# Mutating an antibody against a NIPSNAP family protein

The target is a NIPSNAP family protein from an Acidimicrobiia bacterium, possibly a single domain of it.

Target sequence: MAFYEYRRYQVVHGRMEELKDRFAEATIPMWKKAGIEPVAFFEPRIGDPNVLHYLLKWDDLGRREEIWEAFRVNPEWAAARKKSEENGPLLEGMTNEIWVPTDFSPMG

Starting antibody Fv: VH: EVQLQESGPSLVKPSQTLSLTCSVTGDSSSLDGWNWIRKFPGNKLEYMGYIYLSGSTKYSPSLKSRISITRDTSKNQHYLQLNSVTSEDTATYYCASENLDFGPGLEYWGQGTTLTVSS VL: DIVMTQSHKFMSTSVGHRVSITCKASQDIIDELAWYQQKPGQSPKLLIYWASSRYTGVPDRFTGSGSGTDFTLTISNVQSEDLADYFCQQRLGPLGTFGGGTKLEIK

Every structure and binding outcome here is computed, not measured. Numbering runs sequentially along each chain. Antibody residues are marked VH or VL, and unmarked residues belong to the target.

The starting design sits across a helical surface and neighboring strands. CDR-H2 hydrogen-bonds to Glu65 and Glu69, while VH Asp32 and VH Asp101 form salt bridges with Arg64 and Arg7. The light chain meets Arg72, Val73, Arg81 and Lys82. Each design is compared with the baseline, the best design so far.

## VL p.Glu32Gln and VL p.Tyr55His

VL Glu32, in CDR-L1, forms a salt bridge with Arg72 and rests against Val73. VL Tyr55, in CDR-L2, makes no lasting contact. Is this variant a stronger binder than the baseline?

Result: Yes, it is predicted to be stronger, and both mutations carry forward. VL Gln32 hydrogen-bonds to Arg72 and keeps Val73, while VL His55 stays off the target. A neutral amide seems sufficient here, though either mutation could supply the gain.

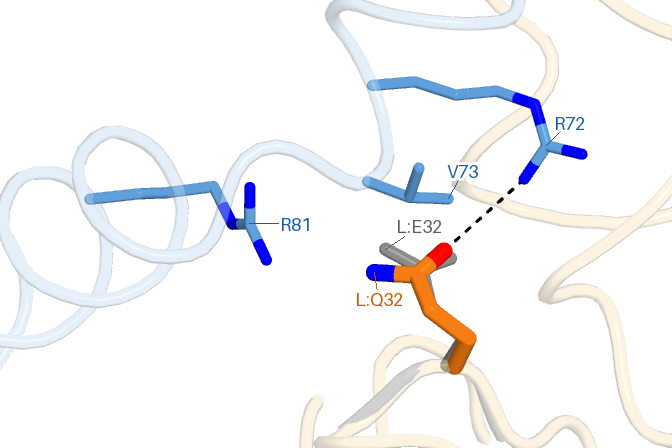
VL p.Glu32Gln near Arg72, Val73 and Arg81, with the old side chain gray, the new one orange and target residues blue. The close-ups each come from a single predicted structure, whose polar contacts are dashed; a bond that most other predictions lack is treated as absent in the text.

## VH p.Ser29Gly and VH p.Ser30Gln

Both CDR-H1 serines graze Asn96, and VH Ser30 also brushes Thr95. Does this pair improve binding, or is it a liability?

Result: Neither; it's predicted to be about neutral, so the baseline stays. VH Gly29 makes a backbone-to-backbone hydrogen bond with Asn96, and VH Gln30 only skims Met94 and Thr95. The new bond may just offset the cost of a more flexible loop.

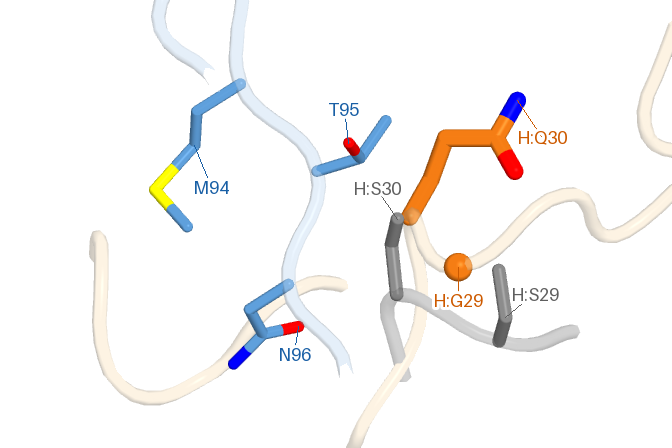
VH p.Ser29Gly and VH p.Ser30Gln beside Met94, Thr95 and Asn96.

## VH p.Tyr52Phe and VL p.Asp31Tyr

VH Tyr52, in CDR-H2, lies against Glu65 and Glu69 and hydrogen-bonds to the latter. VL Asp31, in CDR-L1, pairs with Arg81. Quick sanity check: gain, loss, or wash?

Result: A large predicted loss, with no reliable pose. Removing both a hydroxyl and a negative charge probably costs polar anchors on both chains.

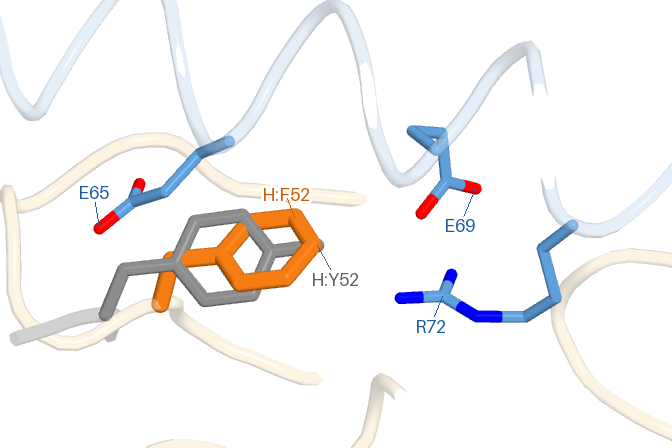
VH p.Tyr52Phe with Glu65, Glu69 and Arg72.

## VH p.Leu53Tyr and VL p.Asp31Asn

VH Leu53, in CDR-H2, lightly touches Glu65, and VL Asp31 has its salt bridge to Arg81. Does this variant bind more strongly than the baseline?

Result: No, it is predicted to be far weaker, and its placement is uncertain. Asparagine keeps aspartate's shape without its charge, which may matter beside Arg81, but the bulky tyrosine could also contribute.

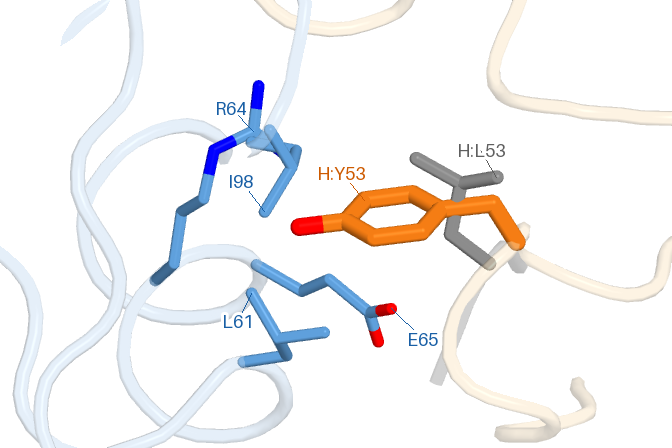
VH p.Leu53Tyr, laid onto the earlier design's pose, with Leu61, Arg64, Glu65 and Ile98.

## VH p.Leu100Phe and VL p.Gln32Glu

VH Leu100, in CDR-H3, nestles against Met94 and Asn96. VL Gln32, which returns to glutamate here, contacts Arg72 and Val73. Is this an improvement or a liability?

Result: It's a major predicted liability, with no dependable pose. The starting design docks with that glutamate, so suspicion leans toward the rigid phenylalanine ring, though it is not tested alone.

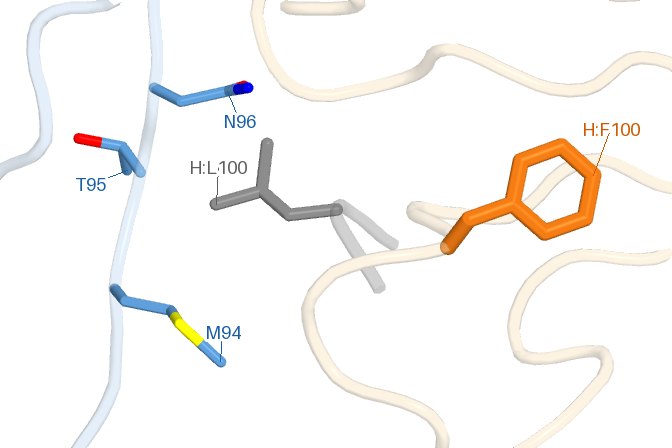
VH p.Leu100Phe, laid onto the earlier design's pose, with Met94, Thr95 and Asn96.

## VH p.Ser30Arg and VH p.Leu53Phe

VH Ser30 brushes Thr95 and Asn96, and VH Leu53 grazes Glu65. Do larger side chains bring a gain, a loss, or a wash?

Result: A predicted loss. VH Arg30 settles against Thr95 and VH Phe53 against Leu61, but VH Asp32 now lies near Glu65. Repulsion between those acids may outweigh the added packing.

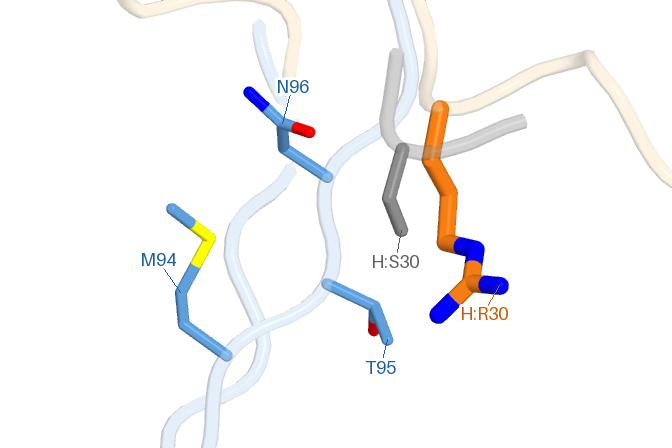
VH p.Ser30Arg beside Met94, Thr95 and Asn96.

## VH p.Ser30Arg and VH p.Ser54Gln

VH Ser30 sits lightly on the strand. VH Ser54, in CDR-H2, touches Leu61 and hydrogen-bonds to Glu65 through both backbone and side chain. Is this variant stronger than the baseline?

Result: No, it is predicted to be much weaker, with no trustworthy pose. The previous design still docks with VH Arg30, so glutamine may be too long for serine's snug position.

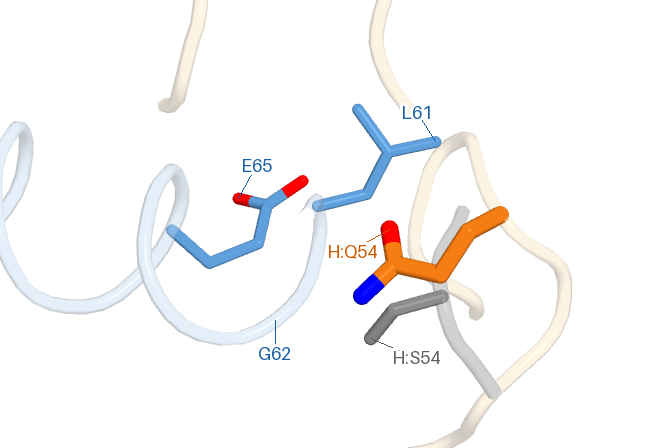
VH p.Ser54Gln with Leu61, Gly62 and Glu65.

## VH p.Ser29Gln and VL p.Asp31Ile

VH Ser29 just reaches Asn96, while VL Asp31 pairs with Arg81. Do these mutations help binding or hurt it?

Result: They are predicted to hurt badly, and no convincing pose emerges. Isoleucine offers Arg81 neither a charge nor a hydrogen bond, a plausible cause, although the glutamine's share is unknown.

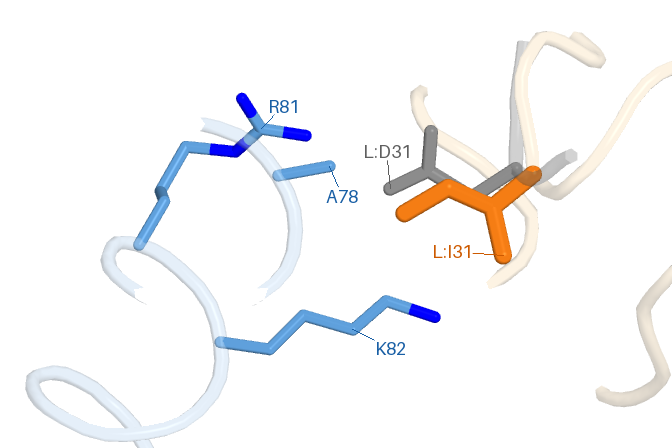
VL p.Asp31Ile, laid onto the earlier design's pose, with Ala78, Arg81 and Lys82.

## VH p.Ser29Asp and VL p.Leu92Arg

VH Ser29 skims Asn96, and VL Leu92, in CDR-L3, packs against Val73. Quick check: gain, loss, or wash?

Result: A predicted loss. VH Asp29 makes the same faint contact, while VL Arg92 hardly reaches Val73. Giving up a hydrophobic match is the likeliest explanation.

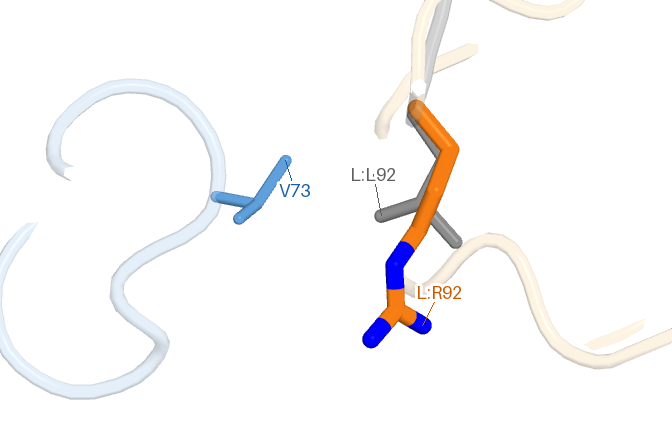
VL p.Leu92Arg beside Val73.

## VH p.Asn99Gln and VH p.Phe102Trp

In CDR-H3, VH Asn99 has no consistent contact and VH Phe102 only grazes Arg72. Is this variant a stronger binder than the baseline?

Result: Yes, it is predicted to be stronger and becomes the baseline. VH Gln99 hydrogen-bonds to the Met94 backbone, VH Trp102 covers Leu91 and Met94, and VH Leu100 gains Trp68. Extra reach and nonpolar surface may both help.

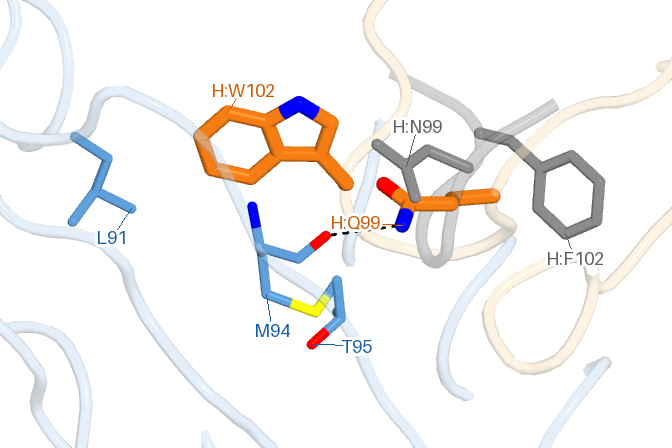
VH p.Asn99Gln and VH p.Phe102Trp with Leu91, Met94 and Thr95, the old binder laid onto the new pose.

## VH p.Gly55Glu, VH p.Asp101Val and VL p.Ile30Gly

VH Gly55, in CDR-H2, is off the target. VH Asp101, in CDR-H3, pairs with Arg7 and touches Trp68 but sits near Glu5. VL Ile30, in CDR-L1, rests on Pro75. Is this trio an improvement or a liability?

Result: It improves predicted binding, and all three carry forward. VH Val101 packs against Arg7 and Trp68, and VH Gln99 gains a hydrogen bond to Asn96. VH Glu55 and VL Gly30 make no lasting contact. Relieving repulsion from Glu5 may repay the lost salt bridge, though valine's effect is not isolated.

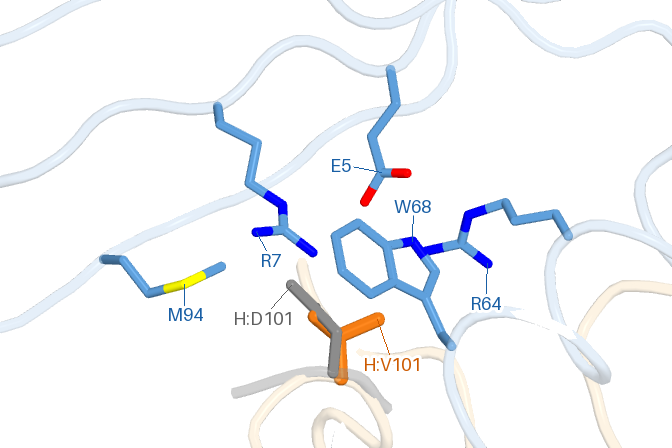
VH p.Asp101Val among Glu5, Arg7, Arg64, Trp68 and Met94.

## VH p.Ser29Leu and VH p.Tyr52Phe

VH Ser29 brushes Asn96 and Glu97. VH Tyr52 still lies against Glu65 and hydrogen-bonds to Glu69. Gain, loss, or wash?

Result: A predicted loss. VH Leu29 just touches Asn96, and VH Phe52 keeps only Glu65. VL Gln32 regains its bond to Arg72, but hydrogen bonds vanish from VH Ser30 to Asn96, VH Tyr50 to Glu69 and VH Leu53 to Glu65. The tyrosine hydroxyl may steady this wider network.

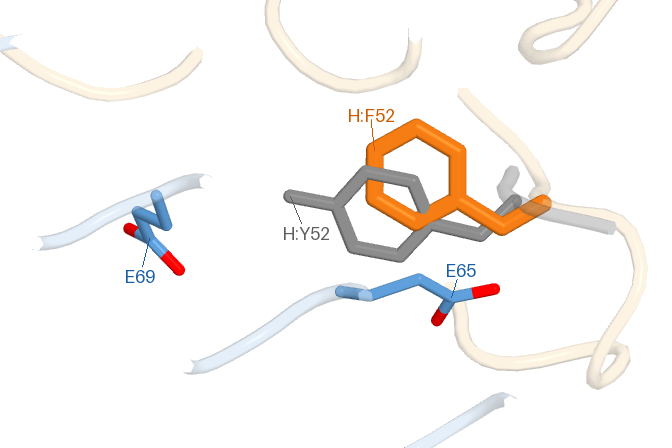
VH p.Tyr52Phe beside Glu65 and Glu69.

## VH p.Tyr52Phe and VL p.Asp31Asn

VH Tyr52 contacts Glu65 and Glu69, and VL Asp31 now forms salt bridges with both Arg81 and Lys82. Does this variant outperform the baseline?

Result: No, predicted binding is far weaker, and the pose shifts. VH Phe52 again loses Glu69, and VL Asn31 merely skims Arg81 and Glu85. CDR-H3 gains contacts with Asn96 and Arg72, but CDR-H1 and CDR-H2 lose hydrogen bonds. The steeper fall than in the previous design points toward the missing charge.

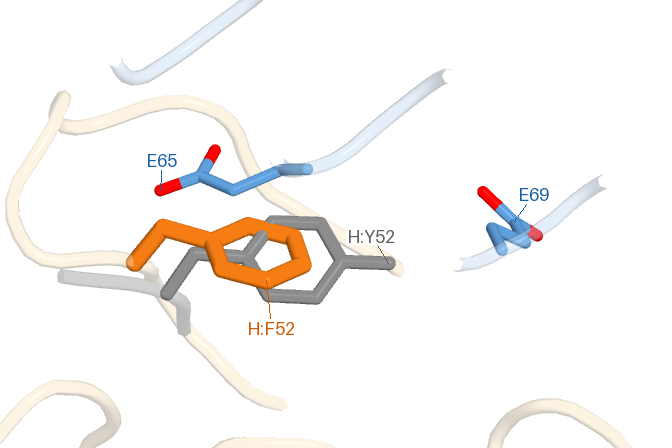
VH p.Tyr52Phe with the target's Glu65 and Glu69.

## VH p.Glu98Asp and VL p.Gly93Asn

Neither VH Glu98, in CDR-H3, nor VL Gly93, in CDR-L3, holds a contact with the target. Do these mutations improve binding, or are they a liability?

Result: They improve predicted binding and join the baseline. Neither new residue engages the target. VH Asp32 gains a hydrogen bond to Asn96 while nearing Glu5, and VH Leu100 meets Arg72. Meanwhile VH Gln99 loses its Asn96 bond, VH Val101 its Arg7 packing and VH Trp102 its Met94 packing. The loops may settle differently, but the contacts don't explain the gain.

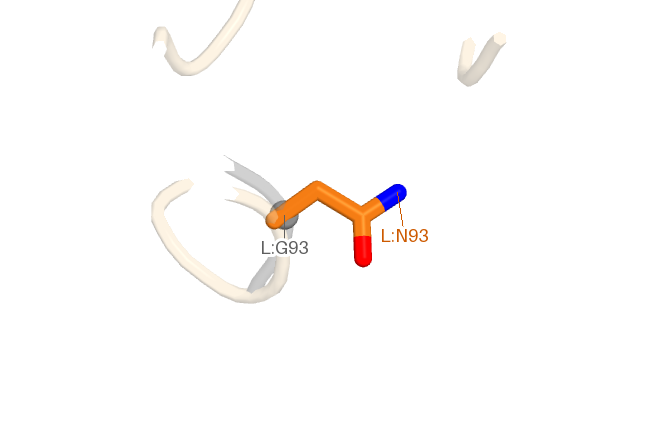
VL p.Gly93Asn, with no target residue close enough to draw.

## VH p.Gln99Asn and VH p.Val101Arg

VH Gln99 lightly touches Met94, Thr95 and Asn96. VH Val101 packs against Glu65 and Trp68, and its backbone hydrogen-bonds to Arg72. Sanity check: gain, loss, or wash?

Result: A large predicted loss. VH Asn99 bonds to the Met94 backbone, and VL Arg91 gains a backbone bond to Arg72, but VH Arg101 finds no stable partner. VH Asp32 loses its Asn96 bond, VH Lys58 its Glu69 salt bridge and VH Leu100 its Arg72 packing. A long cation probably fits poorly among the target's arginines.

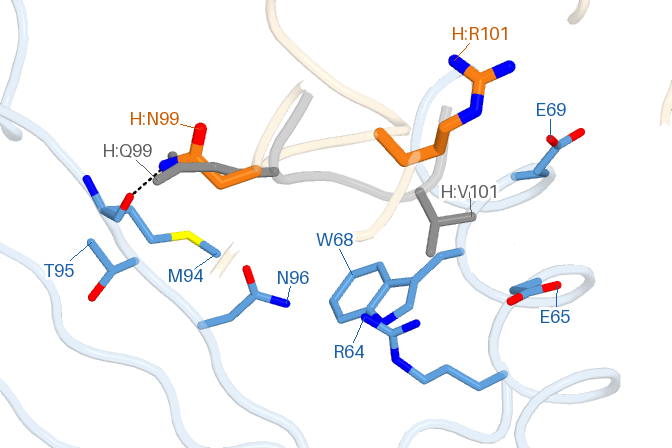
VH p.Val101Arg and VH p.Gln99Asn with Arg64, Glu65, Trp68, Glu69, Met94, Thr95 and Asn96.

## VH p.Ser30Gly and VH p.Ser54Gln

VH Ser30 hydrogen-bonds to the Asn96 backbone, and VH Ser54 holds Leu61 and Glu65. Is this variant stronger than the baseline?

Result: No, it is predicted to be far weaker, without a reliable pose. Both designs containing VH Gln54 fare this way, suggesting crowding, although losing the VH Ser30 hydroxyl may contribute.

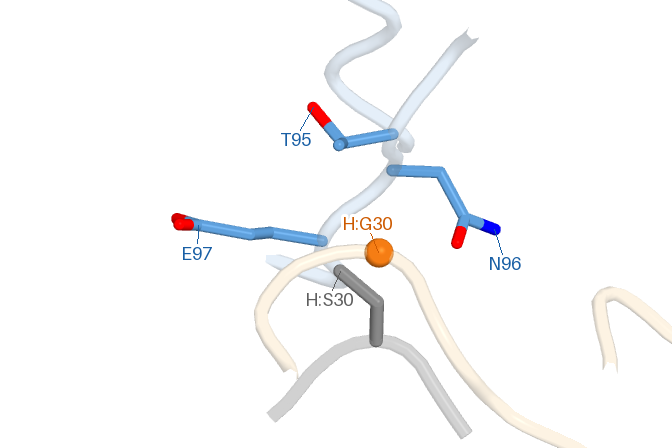
VH p.Ser30Gly beside Thr95, Asn96 and Glu97.

## What this target wants

The best design is the baseline reached with VH p.Glu98Asp and VL p.Gly93Asn. It also carries VH p.Gly55Glu, p.Asn99Gln, p.Asp101Val and p.Phe102Trp, plus VL p.Ile30Gly, p.Glu32Gln and p.Tyr55His. Its predicted binding is far better than the start's, with a confidently modelled interface.

Best design: VH: EVQLQESGPSLVKPSQTLSLTCSVTGDSSSLDGWNWIRKFPGNKLEYMGYIYLSESTKYSPSLKSRISITRDTSKNQHYLQLNSVTSEDTATYYCASDQLVWGPGLEYWGQGTTLTVSS VL: DIVMTQSHKFMSTSVGHRVSITCKASQDIGDQLAWYQQKPGQSPKLLIYWASSRHTGVPDRFTGSGSGTDFTLTISNVQSEDLADYFCQQRLNPLGTFGGGTKLEIK

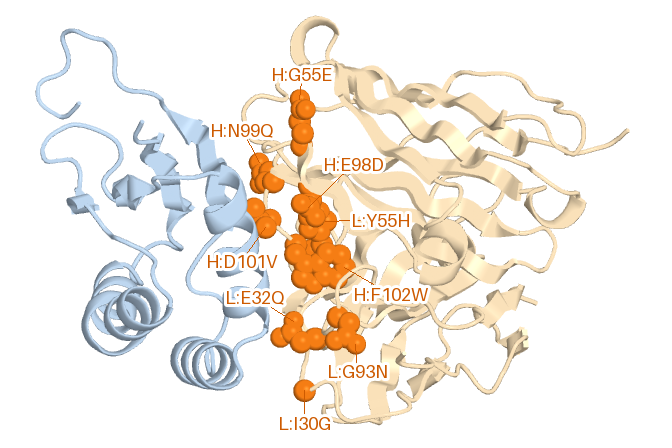
The whole final complex, target pale blue and binder pale orange, with side chains that differ from the start as orange spheres.

The predictions favor polar anchors on both chains. VL Asp31 supplies a negative charge for Arg81 and Lys82, with VL Trp50 against Arg81. VH Tyr50, Tyr52 and Lys58 offer hydroxyls and a positive charge to Glu69, while the small VH Ser54 bonds to Glu65. VH Ser30 and VH Asp32 hold Asn96, and the latter also pairs with Arg64.

Between these anchors, they favor aliphatic side chains: VH Leu100 against Arg72 and Met94, VH Val101 against Trp68, and VL Leu92 against Val73, alongside neutral VL Gln32.

They disfavor removing the VL Asp31 charge or the VH Tyr52 hydroxyl, lengthening VH Ser54, placing aromatics at VH positions 53 or 100, and putting arginine at VH positions 30 or 101 or VL position 92. Because every design combines mutations, each single-position preference remains an inference.